User: The target is the outer-membrane lipoprotein LolB from Acidobacteriota.

Target sequence: MPLQAPPPVVAPAPAAPVRAQYGWGYAGADGEGVGTLSLLMEAASGKLILELHAPGERLLLLEGDAASGYRLQVPRQKLDQRATYLSQLPLPFLPQVLSVEGLLHLLRTGEGTGVSILKKDAQGPLKLHWRGKDARGKDQQVWLDRKRWEGK

Starting binder: NRRFRRILREEFGITPEEFYDYVGNSFEFRKPRFLQRFPHPRPGQVRRFFRRFRRKMRRKFGPELRPFRNFEIDRYERRFEAELRQ

A model of the two together, with the target as the first chain:
Amino acid sequence: MPLQAPPPVVAPAPAAPVRAQYGWGYAGADGEGVGTLSLLMEAASGKLILELHAPGERLLLLEGDAASGYRLQVPRQKLDQRATYLSQLPLPFLPQVLSVEGLLHLLRTGEGTGVSILKKDAQGPLKLHWRGKDARGKDQQVWLDRKRWEGK
Amino acid sequence: NRRFRRILREEFGITPEEFYDYVGNSFEFRKPRFLQRFPHPRPGQVRRFFRRFRRKMRRKFGPELRPFRNFEIDRYERRFEAELRQ
């Protein structure tokens, strides 16, 4: 009887995408903003749809995946930029997003440079505050209040 | 009110509930920053805060929605003033 081969190592199934929505607040040298951050995140493919919006206005749209690259649109700045990697697309009004996995980690745990947890519940961070610099080196702050989290 | 709903849908892409949520969320994001700067605000500082807040909401939604946004902001102002007396 030949020896039975060991079973193959089974790769983990890809995690389901996460859909999330946050109340968004912003304060910087050039003003303040309030709106909604809407997210679709899938770490395995690098798929990201990140939209920042307010009534009657899209403030920012970042979308793409690792296979096709990413596109950043910021209508107020007349910006429409493409890049292979998220790290190449500096975001106004938000912390830098280097990867989908990094963004998920930040939102799930509140861990990140300049990030504080203002409130949490049984599911994790409920209110997050970020303090950092804009492209001109001026202080800016972002507040995120979790409204919806679907997935995982 | 049909005109209110129509303006919100056609110009802003939102429902009345989303409108009231936006006004409330806008207040709630500004309140902690105001209190950090003024932990024990005087009445004039509170009045200036709400005057600036009304101006920002007018810039966002325009003059035609004034009764609806001012109704909601007045409620937040009265509640906030009551909280400060506690």

Expert: Every structure and every effect on binding described here comes from computation, not from experiment.

User: What does F12H/S26G do to the binder?

Expert: Predicted affinity decreases. In helix 1, F12 rests against the target's P55 and G56. Histidine keeps the P55 contact and a backbone hydrogen bond to G56, but no longer packs against G56. In helix 2, position 26 only grazes target V34 either way, while binder F29 loses contact with that valine. A more polar ring or a glycine-loosened helix could be responsible. The starting design remains the incumbent.

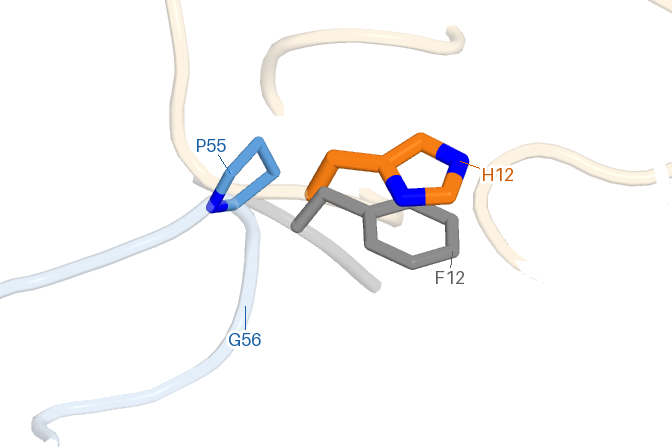
F12H beside target P55 and G56, with the old side chain gray, the new one orange and target residues blue. In every panel, a dashed line is a polar contact in that particular model; the text goes by what most predictions agree on, which may be fewer bonds.

User: What about Y22G/F29E?

Expert: Predicted affinity is far lower, and the mutant has no reliable pose. Both rings belong to helix 2: Y22 covers target V34 and P55, and F29 covers target G25, V34 and W143. Removing one and putting a charge in place of the other probably strips away much of the hydrophobic contact.

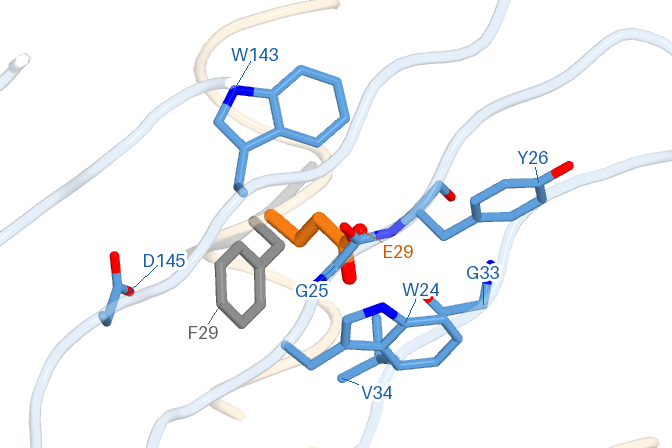
F29E laid onto the earlier pose, near target G25, V34 and W143.

User: And R30Y/R33L/E77Q?

Expert: Predicted affinity increases, and this mutant becomes the incumbent. Both arginines formed salt bridges with target E32. Now Y30 lies against target E32 and V34, and L33 reaches target W143. Position 77, in helix 4, makes no lasting target contact. Nonpolar packing seems to suit these strands better than exposed charge pairs, though no single change can take the credit.

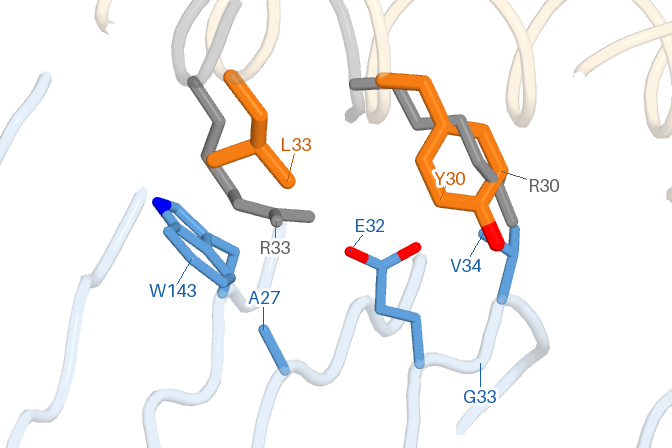
R30Y and R33L with target E32, V34 and W143.

User: How does N1D/E11R compare with that?

Expert: Predicted affinity is about the same, so neither change is kept. Binder position 1 has no steady contact, and position 11 just brushes target G56 with either charge.

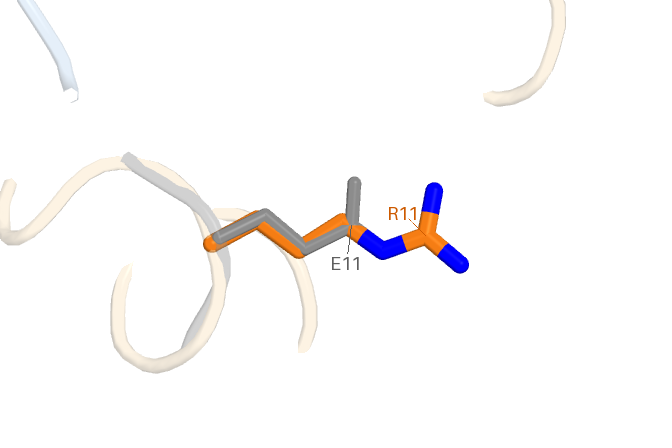
E11R, with no target residue near enough to draw.

User: What happens with Y30R/R79E?

Expert: Predicted affinity is lower. R30 regains its salt bridge to target E32 but gives up the tyrosine's contact with V34, while position 79 stays off the interface. Binder Y22 also loses a hydrogen bond to the V34 backbone, F29 shifts its contacts, and N25 gains a hydrogen bond to target K147. The ring at 30 appears more useful than the charge.

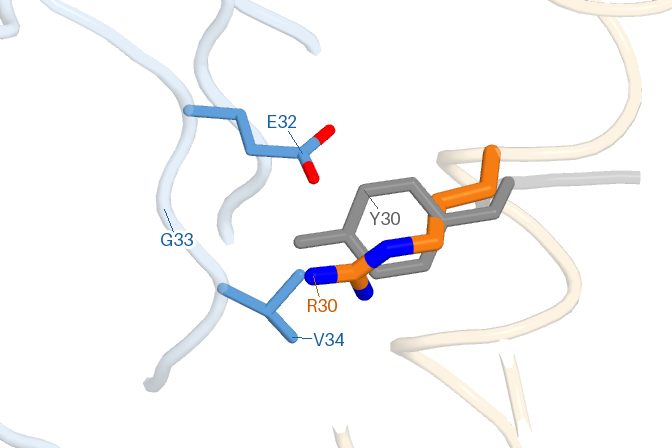
Y30R beside target E32, G33 and V34.

User: And L33M/F61Q?

Expert: Predicted affinity holds roughly steady, and the incumbent stays. M33 leaves target W143 and only skims E32. In helix 3, Q61 drops the phenylalanine's contact with target P55, and K60 lets go of it too. New interactions may compensate: binder E17 pairs with target R148, and binder E18 hydrogen-bonds to target Q21.

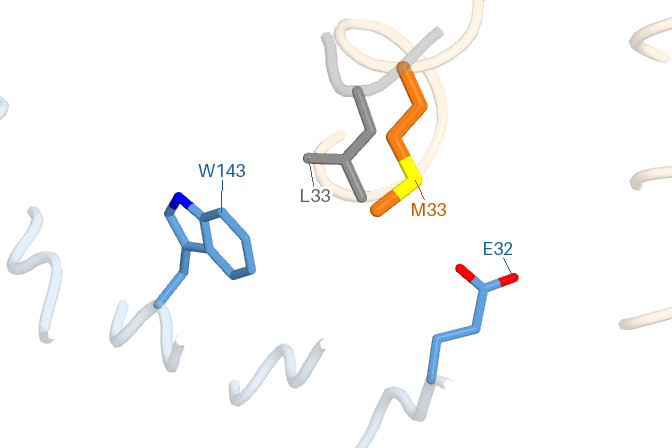
L33M with target E32 and W143.

User: What does Y22D/Y30G give?

Expert: A large decrease in predicted affinity, with no dependable placement of the binder. Both tyrosines pack against target V34, and Y22 also reaches P55 and bonds to the V34 backbone. A short, charged aspartate and a glycine presumably leave that nonpolar patch uncovered.

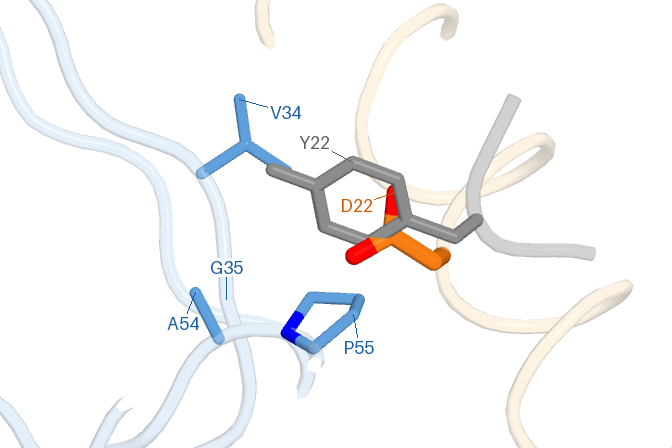
Y22D near target V34, G35, A54 and P55.

User: How about F12I/L33Y?

Expert: Predicted affinity decreases sharply, and the pose becomes uncertain. Branched isoleucine may fit target P55 and G56 poorly compared with the flat F12 ring, or tyrosine may be too bulky where L33 meets target W143. The two effects cannot be separated.

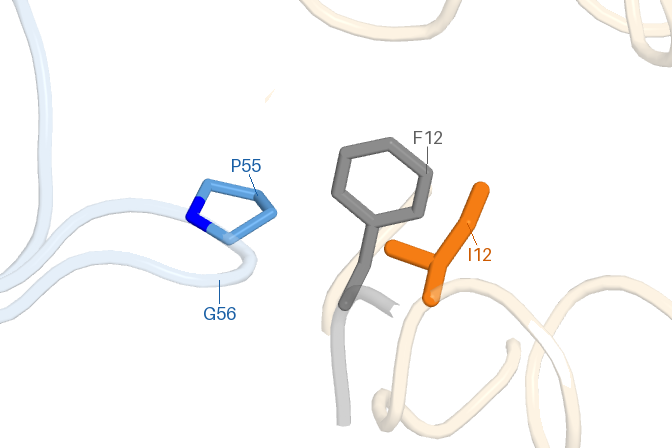
F12I next to target P55 and G56.

User: And F29I/L33F?

Expert: Predicted affinity is much lower, with no trustworthy pose. In the incumbent, F29 spans target G25, Y26, V34 and W143, and L33 shares that tryptophan. Both replacements are hydrophobic, which suggests that shape matters too. Glycine leaves room on a strand for a flat ring, a space isoleucine may fill badly.

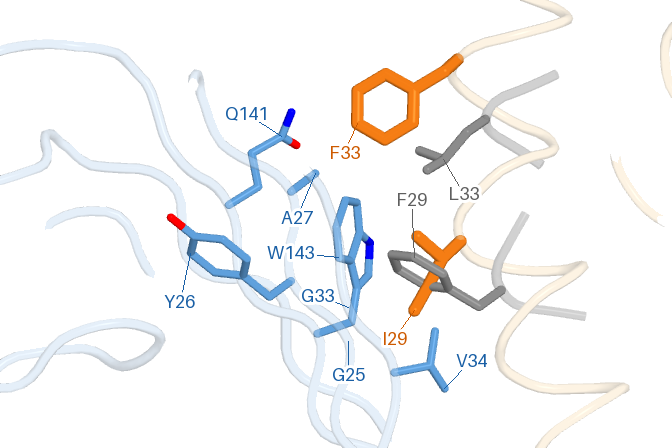
F29I and L33F among target G25, Y26, V34 and W143.

User: What is the effect of T15S/Y30R/K60Q?

Expert: Predicted affinity decreases. R30 again trades packing on target V34 for the E32 salt bridge. Q60 keeps the lysine's packing and backbone hydrogen bond at target P55, but loses the A54 contact and the salt bridge to E57. Loop position 15 has no steady contact. The result fits a preference for tyrosine at 30, although K60Q may contribute.

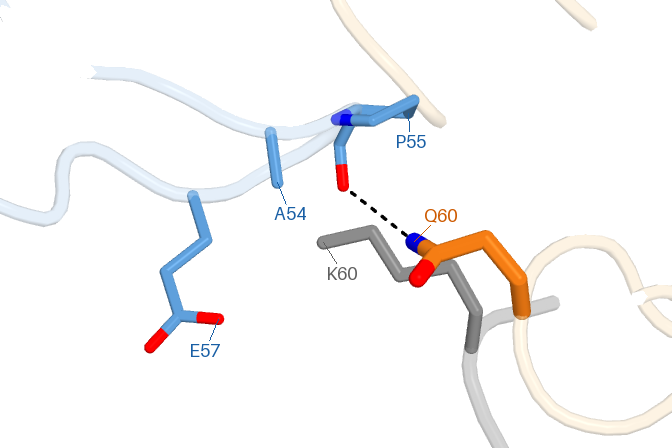
K60Q with target A54, P55 and E57.

User: And Y22F/F29V/Y30E?

Expert: Predicted affinity is far lower, and no convincing complex emerges. F22 lacks the hydroxyl available for bonding to the target's V34 backbone, V29 is much smaller than the ring it replaces, and E30 would put a negative charge near target E32. Any of these could matter.

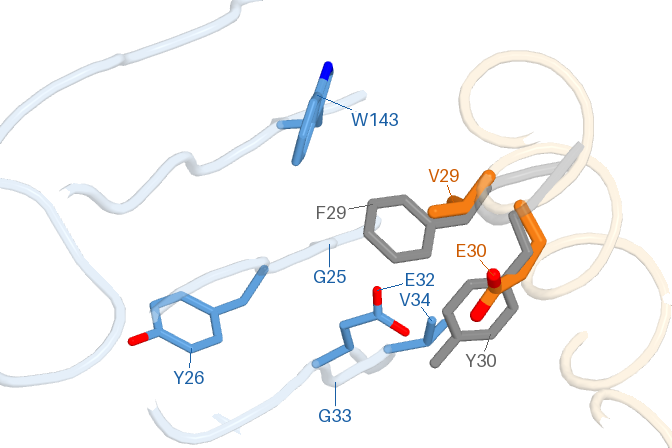
F29V and Y30E laid onto the earlier pose, near target G25, E32, V34 and W143.

User: What about Y22V/S26F?

Expert: Predicted affinity decreases steeply, leaving the pose unresolved. Valine probably cannot bridge target V34 and P55 as Y22 does. The small S26 already touches V34 in the incumbent, so phenylalanine may crowd that spot.

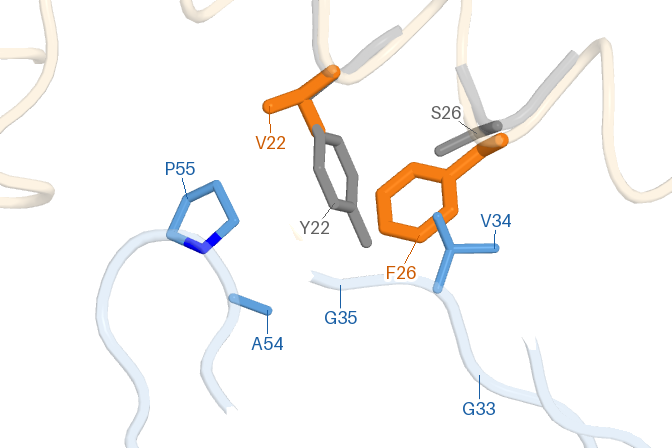
Y22V and S26F laid onto the earlier pose, near target V34, G35 and P55.

User: How does F29M/K60E/F61M fare?

Expert: Predicted affinity is much lower here too, without a credible pose. Flexible methionines replace the rings that meet target W143 and P55, and E60 would turn the salt bridge with target E57 into a repulsion. Since F61Q was tolerated alongside L33M, positions 29 and 60 are the likelier causes.

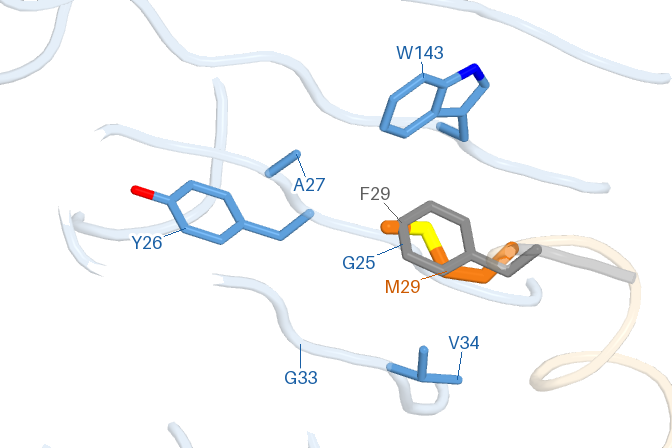
F29M amid target G25, Y26, V34 and W143.

User: And P32L/F71A?

Expert: Predicted affinity is far higher, making this mutant the incumbent. Binder P32 had no steady target contact, whereas L32 packs against target H129 and W143. Binder N25 and E28 also settle against W143, and N25 hydrogen-bonds to target K147. This comes despite L33 leaving W143, Y22 losing its bond to the V34 backbone, and F12 losing its packing on G56.

Leucine plausibly adds hydrophobic contact while relieving proline's strain on helix 2. Position 71 is off the interface, but an indirect effect of F71A cannot be excluded.

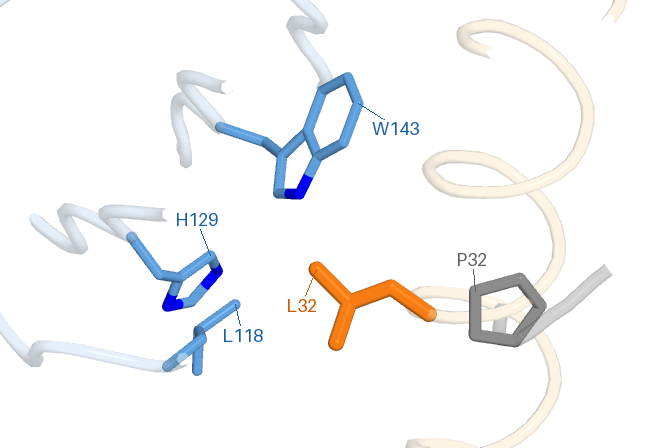
P32L with target L118, H129 and W143.

User: What does E11R/G24E do on that background?

Expert: Predicted affinity is essentially unchanged, and neither change is carried forward. Position 11 still only grazes target G56, and binder position 24, though in helix 2, makes no lasting contact.

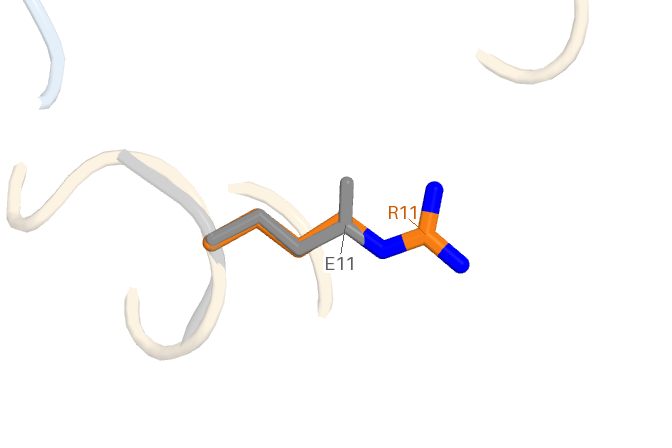
E11R, with no target residue within drawing range.

User: And G24E/E72L/R79E?

Expert: Predicted affinity stays about level, so the incumbent stands. None of these binder positions touches the target steadily, before or after. The tolerance of R79E here also points to Y30R as the likelier cause of the earlier Y30R/R79E decrease.

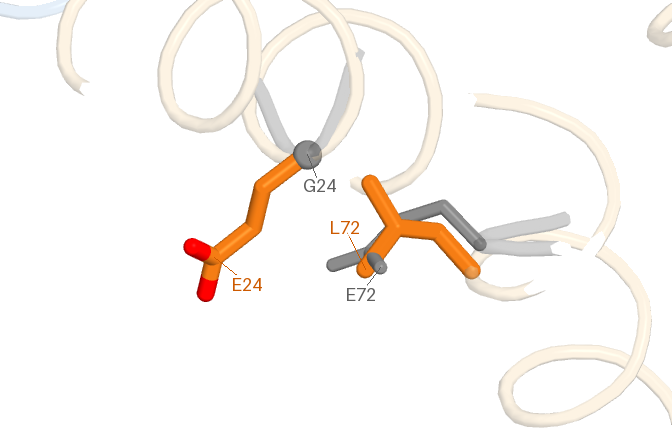
G24E and E72L, with no target residue close enough to show.

User: What about Y22E/F29W?

Expert: Predicted affinity decreases greatly, and the binder has no well-defined pose. Glutamate brings a charge to where Y22 covers target V34, G35 and P55. Tryptophan stays aromatic, but may be too large for the space F29 fills among target G25, Y26, A27, V34 and W143.

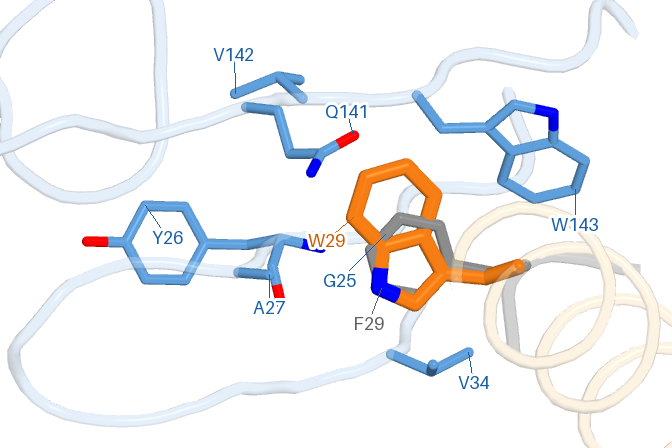
F29W laid onto the earlier pose, near target G25, A27, V34 and W143.

User: Which design is best overall?

Expert: The one carrying R30Y/P32L/R33L/F71A/E77Q. Its predicted affinity is far higher than the starting design's, and its interface is modelled with confidence.

Final binder: NRRFRRILREEFGITPEEFYDYVGNSFEFYKLLFLQRFPHPRPGQVRRFFRRFRRKMRRKFGPELRPFRNAEIDRYQRRFEAELRQ

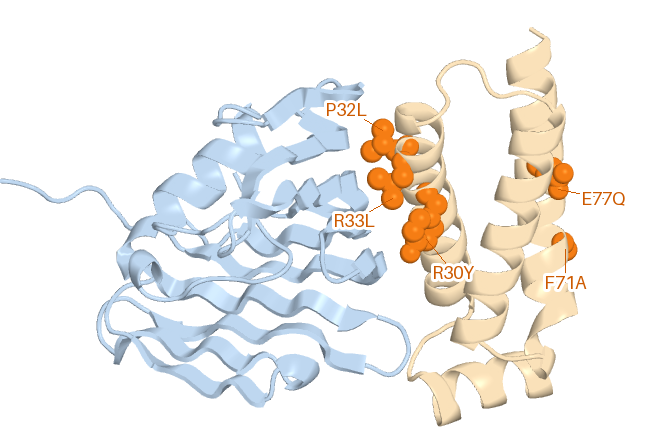
The final complex, with the target pale blue, the binder pale orange and side chains that differ from the start as orange spheres.

User: What does this target want from a binder?

Expert: The predictions favor a helix that lays well-fitted nonpolar side chains across the target's strands. Binder Y22 covers target V34, G35 and P55, and F29 sits between G25, V34 and W143. Every mutant altering either has much lower predicted affinity, though always with other changes present. Tyrosine is favored over arginine at binder position 30, against target E32 and V34. Leucine suits position 32, against H129 and W143, and position 33, which ends up against A27 and Q141.

Around this core, binder F12, I14, K60 and F61 hold the target's P55 loop, with F61 apparently replaceable. Binder N25 and Q36 hydrogen-bond to target K147 and Q141, and K56 pairs with target E32.

The predictions argue against small or acidic residues at binder positions 22, 29 and 30, and against proline at 32. More tentatively, they disfavor replacing F12, placing bulky rings at 26 or 33, and putting a negative charge at 60. Changing surface charges away from the interface makes little predicted difference.